# Tuning a minibinder for a bacterial acyl-CoA thioester hydrolase

The target is a bacterial acyl-CoA thioester hydrolase.

Target sequence: MQTPKGELTIQTLAMPLNTNANGDIFGGWIVSQMDLAAGVLAKRISHGRVATVAINSMTFLKPVHVGDVVSCHVELVKVGNTSMTIRVEVWAYSSIKMEKYQVTEGIFVFVAIDENGKPRQVPKTQ

Starting binder: MRRVYRHLARGRVIKVDILDEFSQRQAENIAKGLLRVFKRNGAEVLSVQVVNMDTGEVTDIPLTAS

Predicted structure:
């Protein structure tokens, strides 16, 4: 049995307003949730403003349906001078099927930025 | 499987694998979500395409789509 990797950051109920005409949750909404979740970790690491500068890879495995509970799990992969590479897994829990399954994964790159939007150094961590 | 390709200002290409459980319309919606994320963060996006890997058909996603 597969279990999520990384720290749970966002957990959200998939709603009708996030669906297409067939009742499927938009993949674009999923990407937005992943960006928000990874951004939370990036902001914590950098102690300030961050910007998403790249999505290096992404795999969409299965769609999400209305009523599923969507969970974003994030894991720090590496920290560069100004950048943070974060892996995101998205899982859905279907109350109808009583099962949890992975729907998406991706690799996001954030840059720490100053008040002018310029890259700044990520604080050294211990 | 479908892929979204785009060229970032730094010459980076994003490869997005979209498995056969997704329709063409769902793949296009995923591409729009990627575009929205980069636009929100001020990144320059040069092009967004969805490629049907079975037929080779390429669909360009308007950069103003969001």
């Amino acid at each position: 049995m597969q279990t999520p990797k990384g720290e749970l950051t966002i957990q959200t109920l998939a709603m009708p307003l996030n669906t297409n005409a067939n009742g499927d949750i938009f993949g674009g909404w999923i990407v937005s949730q992943m960006d928000l979740a990874a951004g939370v970790l990036a902001k914590r690491i950098s102690h300030g403003r961050v910007a998403t500068v790249a999505i290096n890879s992404m795999t969409f495995l299965k769609p999400v349906h209305v009523g599923d509970v969507v969970s974003c799990h994030v894991e720090l992969v590496k920290v560069g001078n100004t950048s943070m590479t974060i892996r995101v897994e998205v899982w859905a829990y279907s109350s109808i099927k009583m099962e949890k399954y992975q729907v998406t994964e991706g690799i996001f790159v954030f840059v720490a930025i100053d008040e002018n939007g310029k890259p700044r150094q990520v604080p050294k961590t211990q | 499987m479908r892929r979204v390709y785009r060229h970032l200002a730094r010459g980076r290409v994003i490869k997005v694998d979209i498995l056969d459980e997704f329709s063409q319309r769902q793949a296009e919606n995923i591409a729009k979500g990627l575009l929205r994320v980069f636009k929100r963060n001020g990144a320059e996006v040069l092009s967004v395409q969805v490629v049907n890997m079975d037929t080779g058909e390429v669909t360009d996603i308007p950069l103003t789509a969001s």

All structures here are modeled, and their implications for binding are estimates that no experiment has checked.

## Trial 1

Introducing p.Asp17Lys in the binder's second strand and p.Val37Leu in its helix is predicted to diminish binding. The pair reverses a charge and lengthens a hydrophobic side chain. Neither the variant nor the starting binder docks convincingly, so contacts offer no explanation.

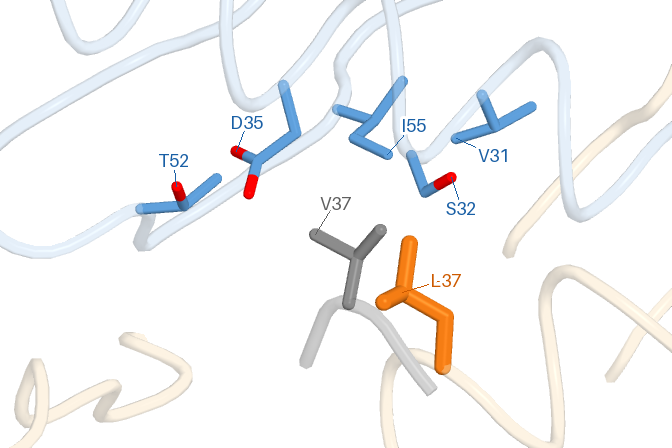
Binder p.Val37Leu near target Val31, Asp35 and Thr52, with the old side chain gray, the new one orange and target residues blue. In every panel, a dashed line is a polar contact in that particular model; only those that persist from model to model count as bonds in the text.

## Trial 2

With p.Ile14Val and p.Ile18Val in the second strand, p.Glu21Leu in the following loop and p.Val37Leu in the helix, the binder comes out behind in the prediction. Trimming the strand and adding hydrophobic bulk elsewhere still yields no reliable placement. The starting sequence remains the working design.

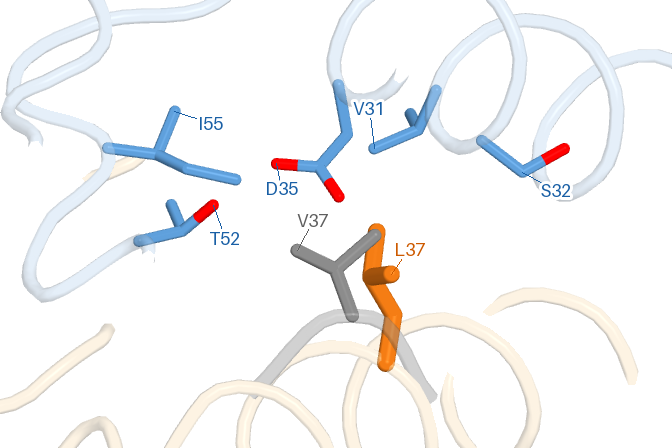
Binder p.Val37Leu beside target Val31, Ser32, Asp35, Thr52 and Ile55.

## Trial 3

The pair p.Asp17Lys and p.Leu19Lys, in the second strand and the loop beyond, is expected to enhance affinity. A defined complex now appears. Binder Lys17 forms backbone hydrogen bonds with target Met58 and Phe60 and rests against Thr59, while binder Lys19 bonds to the backbone of target Phe60 and touches Leu61.

This resembles the pairing of β-strand edges. Any benefit from the lysine side chains may be indirect, since the hydrogen bonds belong to the main chain. Both substitutions enter the working design.

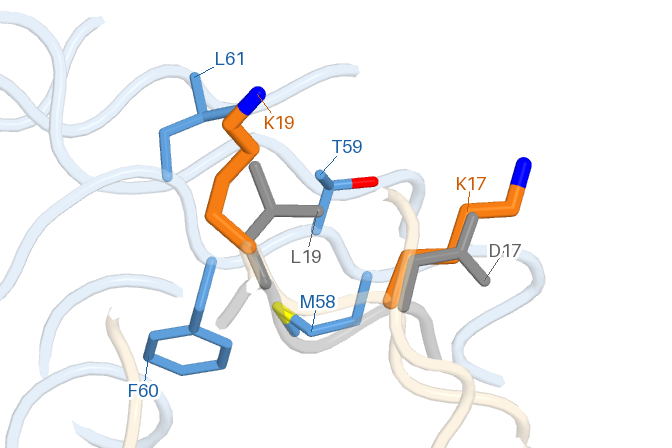
Binder p.Asp17Lys and p.Leu19Lys alongside target Met58, Thr59, Phe60 and Leu61.

## Trial 4

Combining p.Lys15Trp in the second strand with p.Phe22Tyr in the loop is predicted to diminish binding sharply. Binder Lys15 only grazes target Met58, but binder Phe22 nestles against target Phe60, Leu61, Lys62 and Pro63. The variant has no dependable docking position. An added hydroxyl may fit that niche poorly, although the bulky tryptophan could also be responsible.

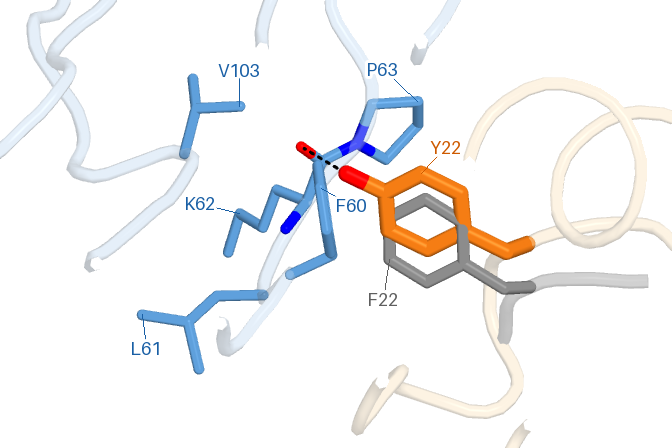
Binder p.Phe22Tyr among target Phe60, Leu61, Lys62 and Pro63.

## Trial 5

The substitutions p.Tyr5Thr in the first strand, p.Lys19Asp in the loop and p.Gln26Lys in the helix come out behind in the prediction. Each replaces a contacting residue: binder Tyr5 lies against target Ala51 and Ile113, binder Lys19 joins the strand pairing, and binder Gln26 hydrogen-bonds to target Asp24. The complex becomes uncertain, even though a lysine might seem a natural partner for that aspartate.

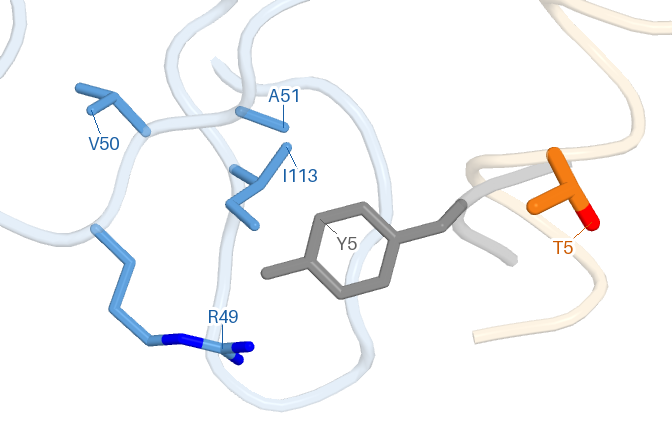
Binder p.Tyr5Thr near target Ala51 and Ile113, with the variant laid onto the earlier design's pose.

## Trial 6

Together, p.Ala9Trp in a loop, p.Lys17Thr in the second strand, and p.Gly33Tyr and p.Arg40Asn in the helix are expected to reduce affinity greatly. No credible complex remains. Binder Ala9 skims target Val53 and binder Gly33 skims target Phe26 and Gly28, so large rings may lack room there. The changes at the paired strand and at binder Arg40, near target Ser32, could also contribute.

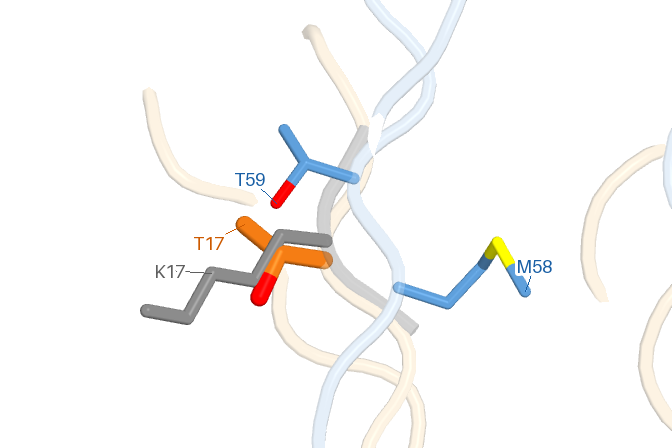
Binder p.Lys17Thr next to target Met58 and Thr59.

## Trial 7

A binder carrying p.Ile14Pro in the second strand and p.Gly33His in the helix comes out far behind in the prediction. Its placement is unresolved. Binder Ile14 has no lasting target contact at this stage, but proline lacks a backbone NH and can disrupt a strand. Histidine, meanwhile, may crowd the approach to target Phe26 and Gly28.

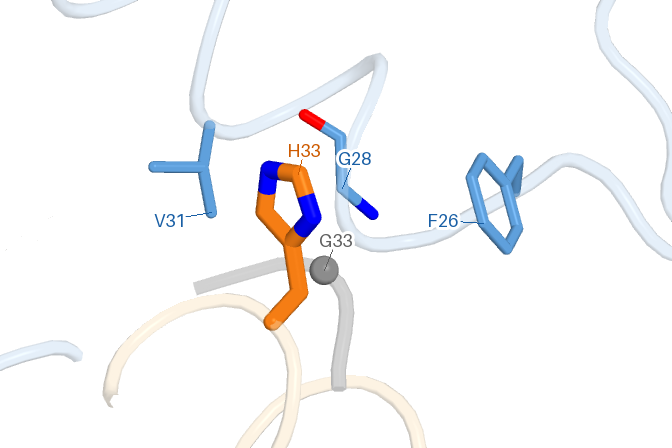
Binder p.Gly33His facing target Phe26, Gly28 and Val31.

## Trial 8

Pairing p.His7Arg in the first strand with the reversion p.Lys19Leu is predicted to diminish binding severely. Binder His7 has no persistent target contact, whereas binder Lys19 engages target Phe60 and Leu61. As in trial 1, a binder with Lys17 but Leu19 finds no clear position, which suggests that Lys19 helps establish the complex.

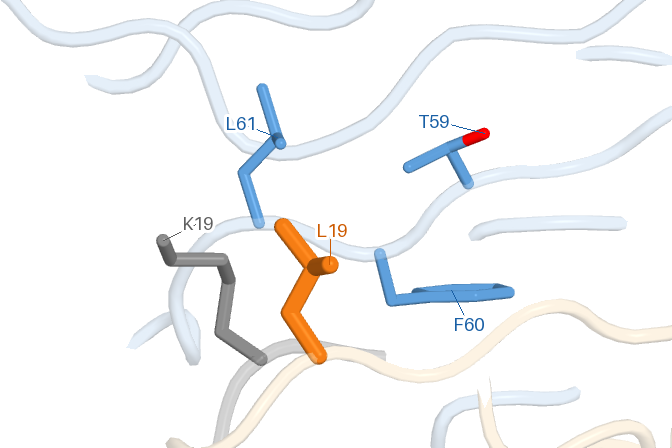
Binder p.Lys19Leu beside target Thr59, Phe60 and Leu61.

## Trial 9

The combination of p.His7Arg, p.Asn29Asp in the helix and p.Ala43Leu in the loop after it is predicted to boost binding. Binder Asp29 keeps the asparagine's contact with target Phe26, and adds a hydrogen bond to Asn20 and a backbone bond to Gly28. Binder Leu43 reaches target Val53, which alanine did not, and binder Asn41 settles against target Thr52.

Better anchoring at both ends of the helix plausibly explains the gain, as binder Arg7 stays clear of the target. The working design takes on all three substitutions.

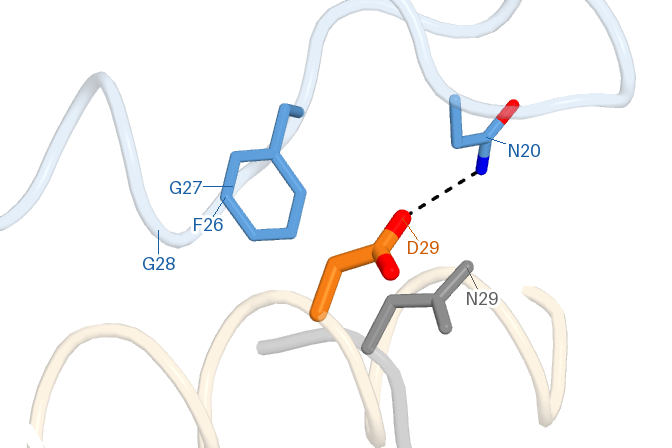
Binder p.Asn29Asp with target Asn20, Phe26, Gly27 and Gly28.

## Trial 10

Making p.Tyr5Trp in the first strand with p.Gly33Asn and p.Leu34Ile in the helix is expected to reduce affinity. Binder Trp5 spreads over target Val53, Ile113 and Pro119, where tyrosine now only brushes Gly117. Binder Asn33 meets target Gly28, and binder Ile34 adds target Ile55 to its Val31 contact.

However, the backbone bond from binder Asp29 to target Gly28 disappears, as does binder Asn41's contact with target Thr52. The new packing may come at the expense of the helix's seating.

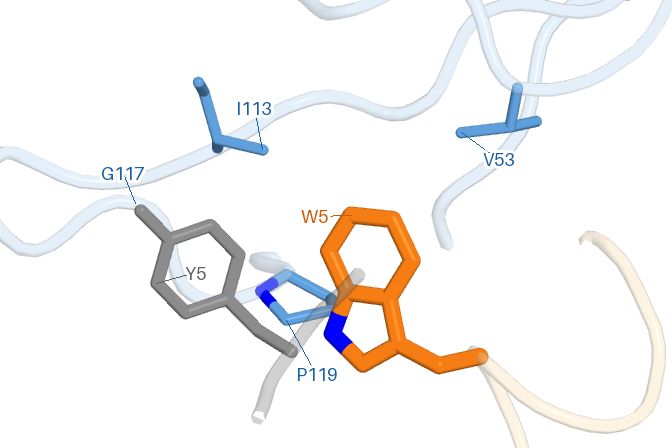
Binder p.Tyr5Trp near target Val53, Ile113 and Pro119, with the old binder laid onto the new pose.

## Trial 11

With p.Tyr5Phe in the first strand, p.Val37Leu in the helix, p.Leu46Glu in the third strand and p.Thr64Ser near the C-terminus, the binder comes out ahead in the prediction. Only Leu37 steadily touches the target, keeping valine's contact with Asp35 but not Thr52.

Contacts do not account for the gain. Leucine's greater helix propensity might help, though the same substitution accompanied losses in trials 1 and 2. All four are carried forward.

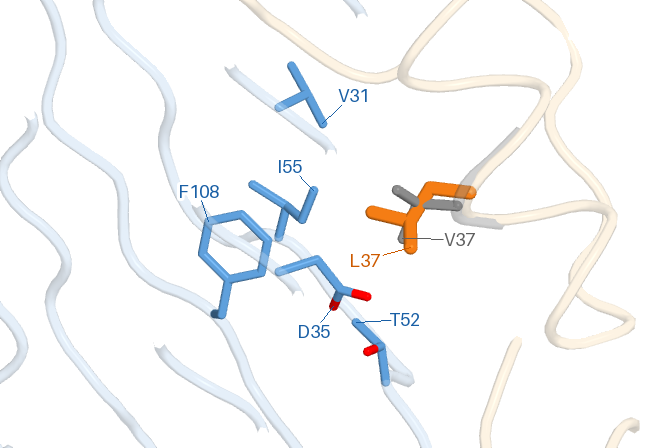
Binder p.Val37Leu near target Val31, Asp35, Thr52 and Ile55.

## Trial 12

The set p.Leu8Phe in the first strand, with p.Gln26Asn and p.Leu37His in the helix, is expected to reduce affinity substantially. Each new side chain gains something on the target: Phe8 reaches Pro119 as well as Val53, Asn26 hydrogen-bonds to Asp24, and His37 touches Val31 as well as Asp35. Losses along the helix may outweigh this, since binder Ile30, Arg40 and Asn41 part from target Gly27, Asp35 and Thr52, respectively.

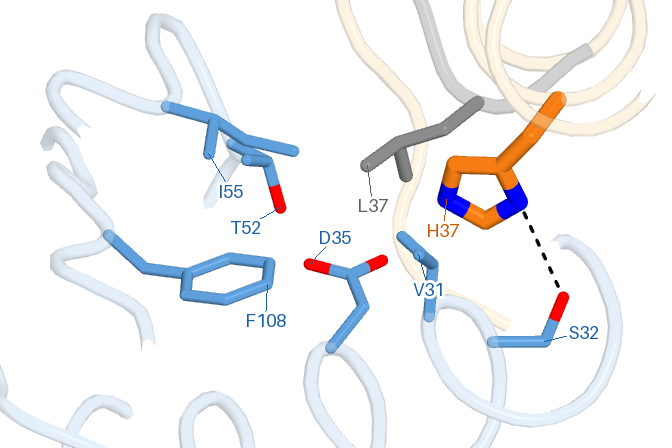
Binder p.Leu37His among target Val31, Ser32, Asp35 and Thr52.

## Trial 13

Introducing p.Arg6Leu in the first strand and p.Glu28Leu in the helix is predicted to boost binding markedly. Neither position holds a target contact before or after. Elsewhere, binder Arg12 now lies against target Ala54, and binder Ile14 against Ala54 and Ile55. Binder Glu21 and Met53 leave target Pro63 and Thr59, and the salt bridge from binder Arg40 to target Asp35 is lost.

The leucines may alter the binder's own packing and so reposition its second strand, but the contacts cannot establish this. Both join the working design.

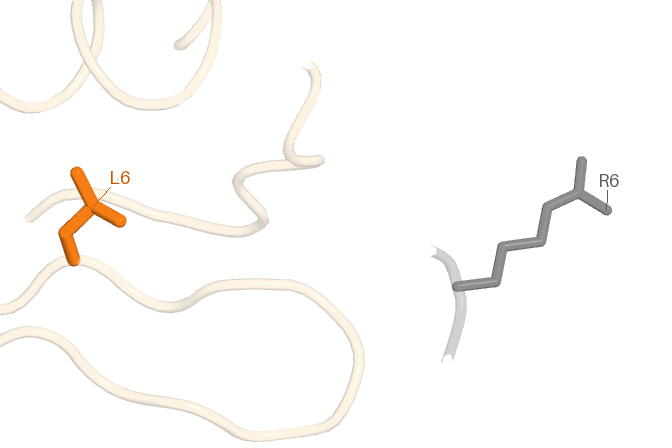
Binder p.Arg6Leu, with the old binder laid onto the new pose and no target residue close enough to draw.

## Trial 14

A variant with p.Leu8Val in the first strand, p.Lys19Arg in the loop and p.Asn41Leu in the helix comes out far behind in the prediction. Binder Arg19 preserves the backbone bond to target Phe60 but packs only against Leu61, and binder Val8 loses a faint contact with target Val53. Binder Leu41 still touches target Thr52 but cannot hydrogen-bond to its backbone as the asparagine amide does. Binder Arg12 and Ile14 also leave target Ala54, suggesting a wider loosening.

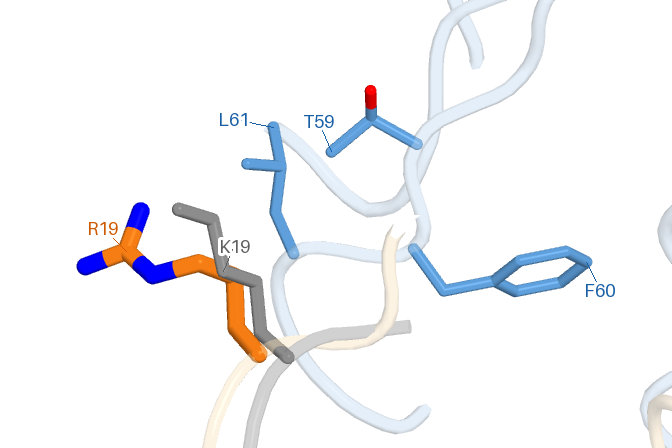
Binder p.Lys19Arg alongside target Thr59, Phe60 and Leu61.

## Trial 15

Together, p.Lys17Glu in the second strand, p.Asp20Pro in the loop and the reversion p.Asn29Asp undone as p.Asp29Asn are predicted to diminish binding. Binder Glu17 retains the strand pairing despite its reversed charge, and position 20 stays off the target. Binder Asn29 trades target Asn20 and Phe26 for packing on Ile25 and bonds to the backbone of Gly27 and Gly28. This may be the poorer arrangement, particularly as binder Arg25 also leaves target Asn22.

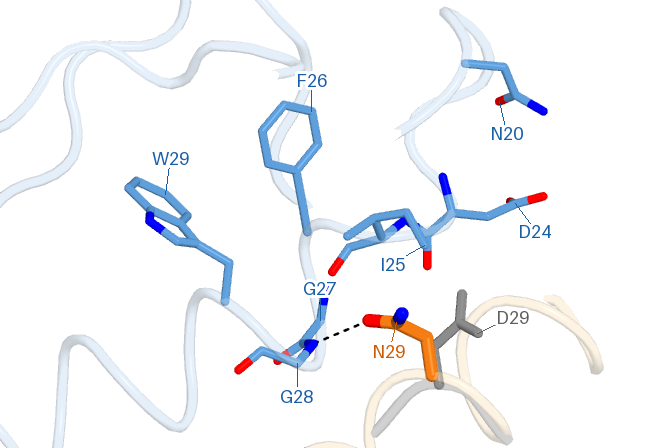
Binder p.Asp29Asn near target Asn20, Ile25, Phe26, Gly27 and Gly28.

## Trial 16

The pair p.Arg12Lys in the second strand and p.Leu37Lys in the helix is expected to reduce affinity greatly. Binder Lys37 adds a salt bridge to target Asp35, but binder Lys12 only brushes target Ala54, where arginine packed. Binder Ile14 and Phe38 also lose that alanine, and binder Asn41 loses its hydrogen bond to target Thr52. The ion pair, which must compete with water, apparently cannot repay these losses.

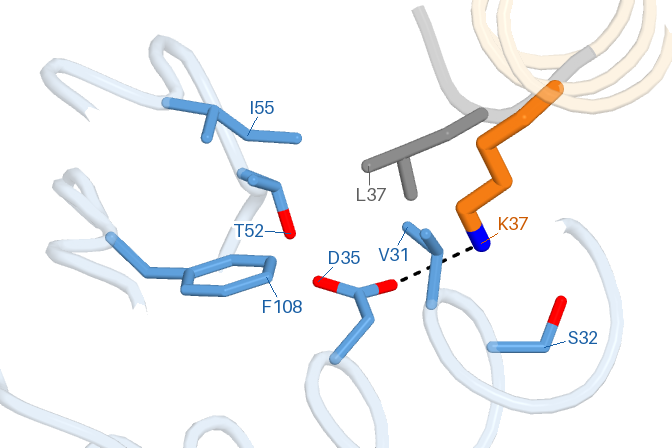
Binder p.Leu37Lys with target Val31, Asp35 and Thr52.

## Trial 17

The helix substitutions p.Leu37Phe and p.Asn41Gln come out behind in the prediction. Binder Phe37 covers target Val31 and Ser32 in addition to Asp35, but the longer amide of binder Gln41 no longer bonds to target Thr52. Binder Ile14 leaves target Ala54 and Ile55, while binder Asp29 leaves target Phe26 and approaches the like-charged Asp24. The added bulk may shift the helix.

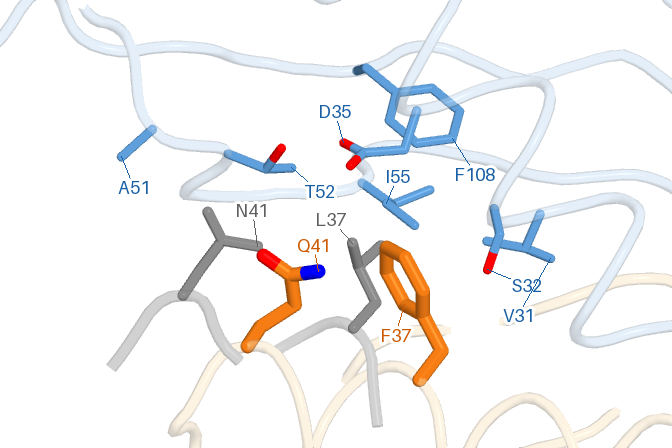
Binder p.Leu37Phe and p.Asn41Gln near target Val31, Ser32, Asp35 and Thr52.

## Trial 18

Combining p.Leu8Tyr and p.Lys15Tyr in the strands with p.Arg36Asp in the helix is predicted to diminish binding. Binder Tyr8 gains a hydrogen bond to the backbone of target Val53, binder Tyr15 merely grazes target Met58, and position 36 loses a slight contact with target Gly28. Binder Arg12, Ile14 and Phe38 all withdraw from target Ala54, which probably costs more than the new bond provides.

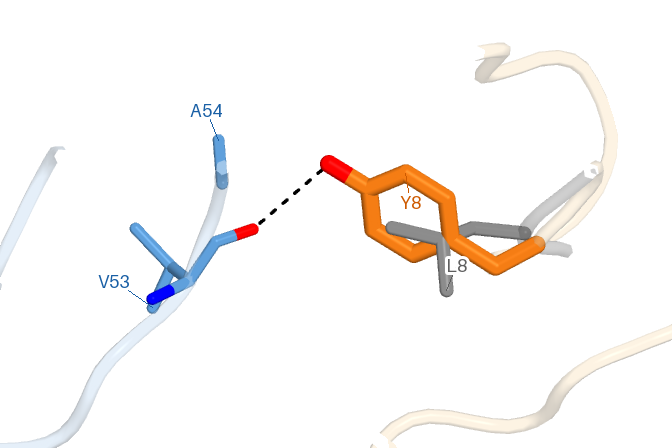
Binder p.Leu8Tyr beside target Val53 and Ala54.

## Trial 19

With p.Ile14Tyr and p.Lys17Ile in the second strand, p.Phe22Thr in the loop and p.Gln26His in the helix, affinity is expected to fall steeply. All four replace interface residues, which between them contact target Asp24, Ala54, Ile55 and the stretch from Met58 to Pro63. The variant has no trustworthy placement, and no single substitution can be blamed.

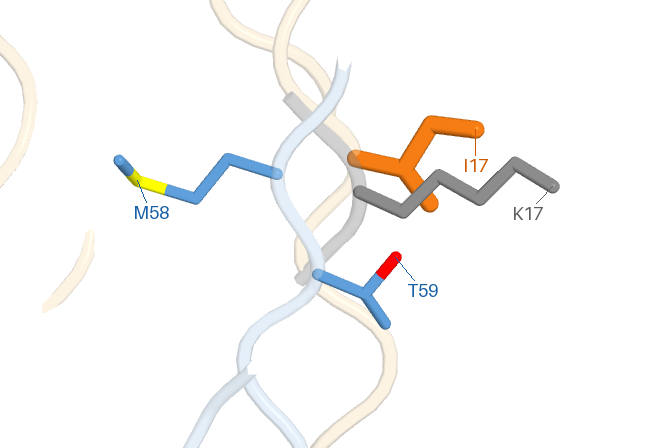
Binder p.Lys17Ile next to target Met58 and Thr59.

## What the predictions favor

The best design is the one from trial 13, which accumulates the substitutions of trials 3, 9, 11 and 13. It comes out far ahead of the starting binder in the prediction and has a confidently modeled interface.

Final binder: MRRVFLRLARGRVIKVKIKDEFSQRQALDIAKGLLRLFKRNGLEVESVQVVNMDTGEVTDIPLSAS

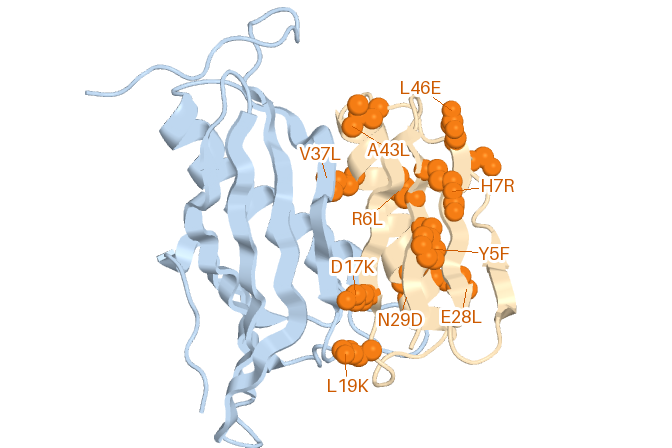
The final complex, with the target pale blue, the binder pale orange and side chains that differ from the start as orange spheres.

The predictions favor a binder strand that pairs with the backbone of target Met58 and Phe60, with lysine at binder positions 17 and 19. Hydrophobic binder residues Val16, Ile18, Ile30 and the aromatic Phe22 gather around target Phe60. A second patch, target Val53 to Ile55, takes binder Ile14, Phe38, Leu43 and the long side chain of Arg12. Contact with target Ala54 weakens in every later variant that still docks.

Along the binder's helix, the favored polar anchors are Asp29, bonded to target Asn20, and the short amide of Asn41, bonded to the backbone of target Thr52. Binder Arg25 and Gln26 rest on target Asn22 and Asp24, while Leu34 and Leu37 cover target Val31 and Asp35. Leucines at binder positions 6 and 28 are favored as a pair, despite lying off the interface.

The predictions argue against enlarging binder Gly33, putting proline in the pairing strand, replacing Phe22 or Asn41, and placing rings or a positive charge at position 37. These cautions are inferences, because every trial changes several residues. More broadly, a new hydrogen bond or salt bridge is not favored when established packing is lost with it.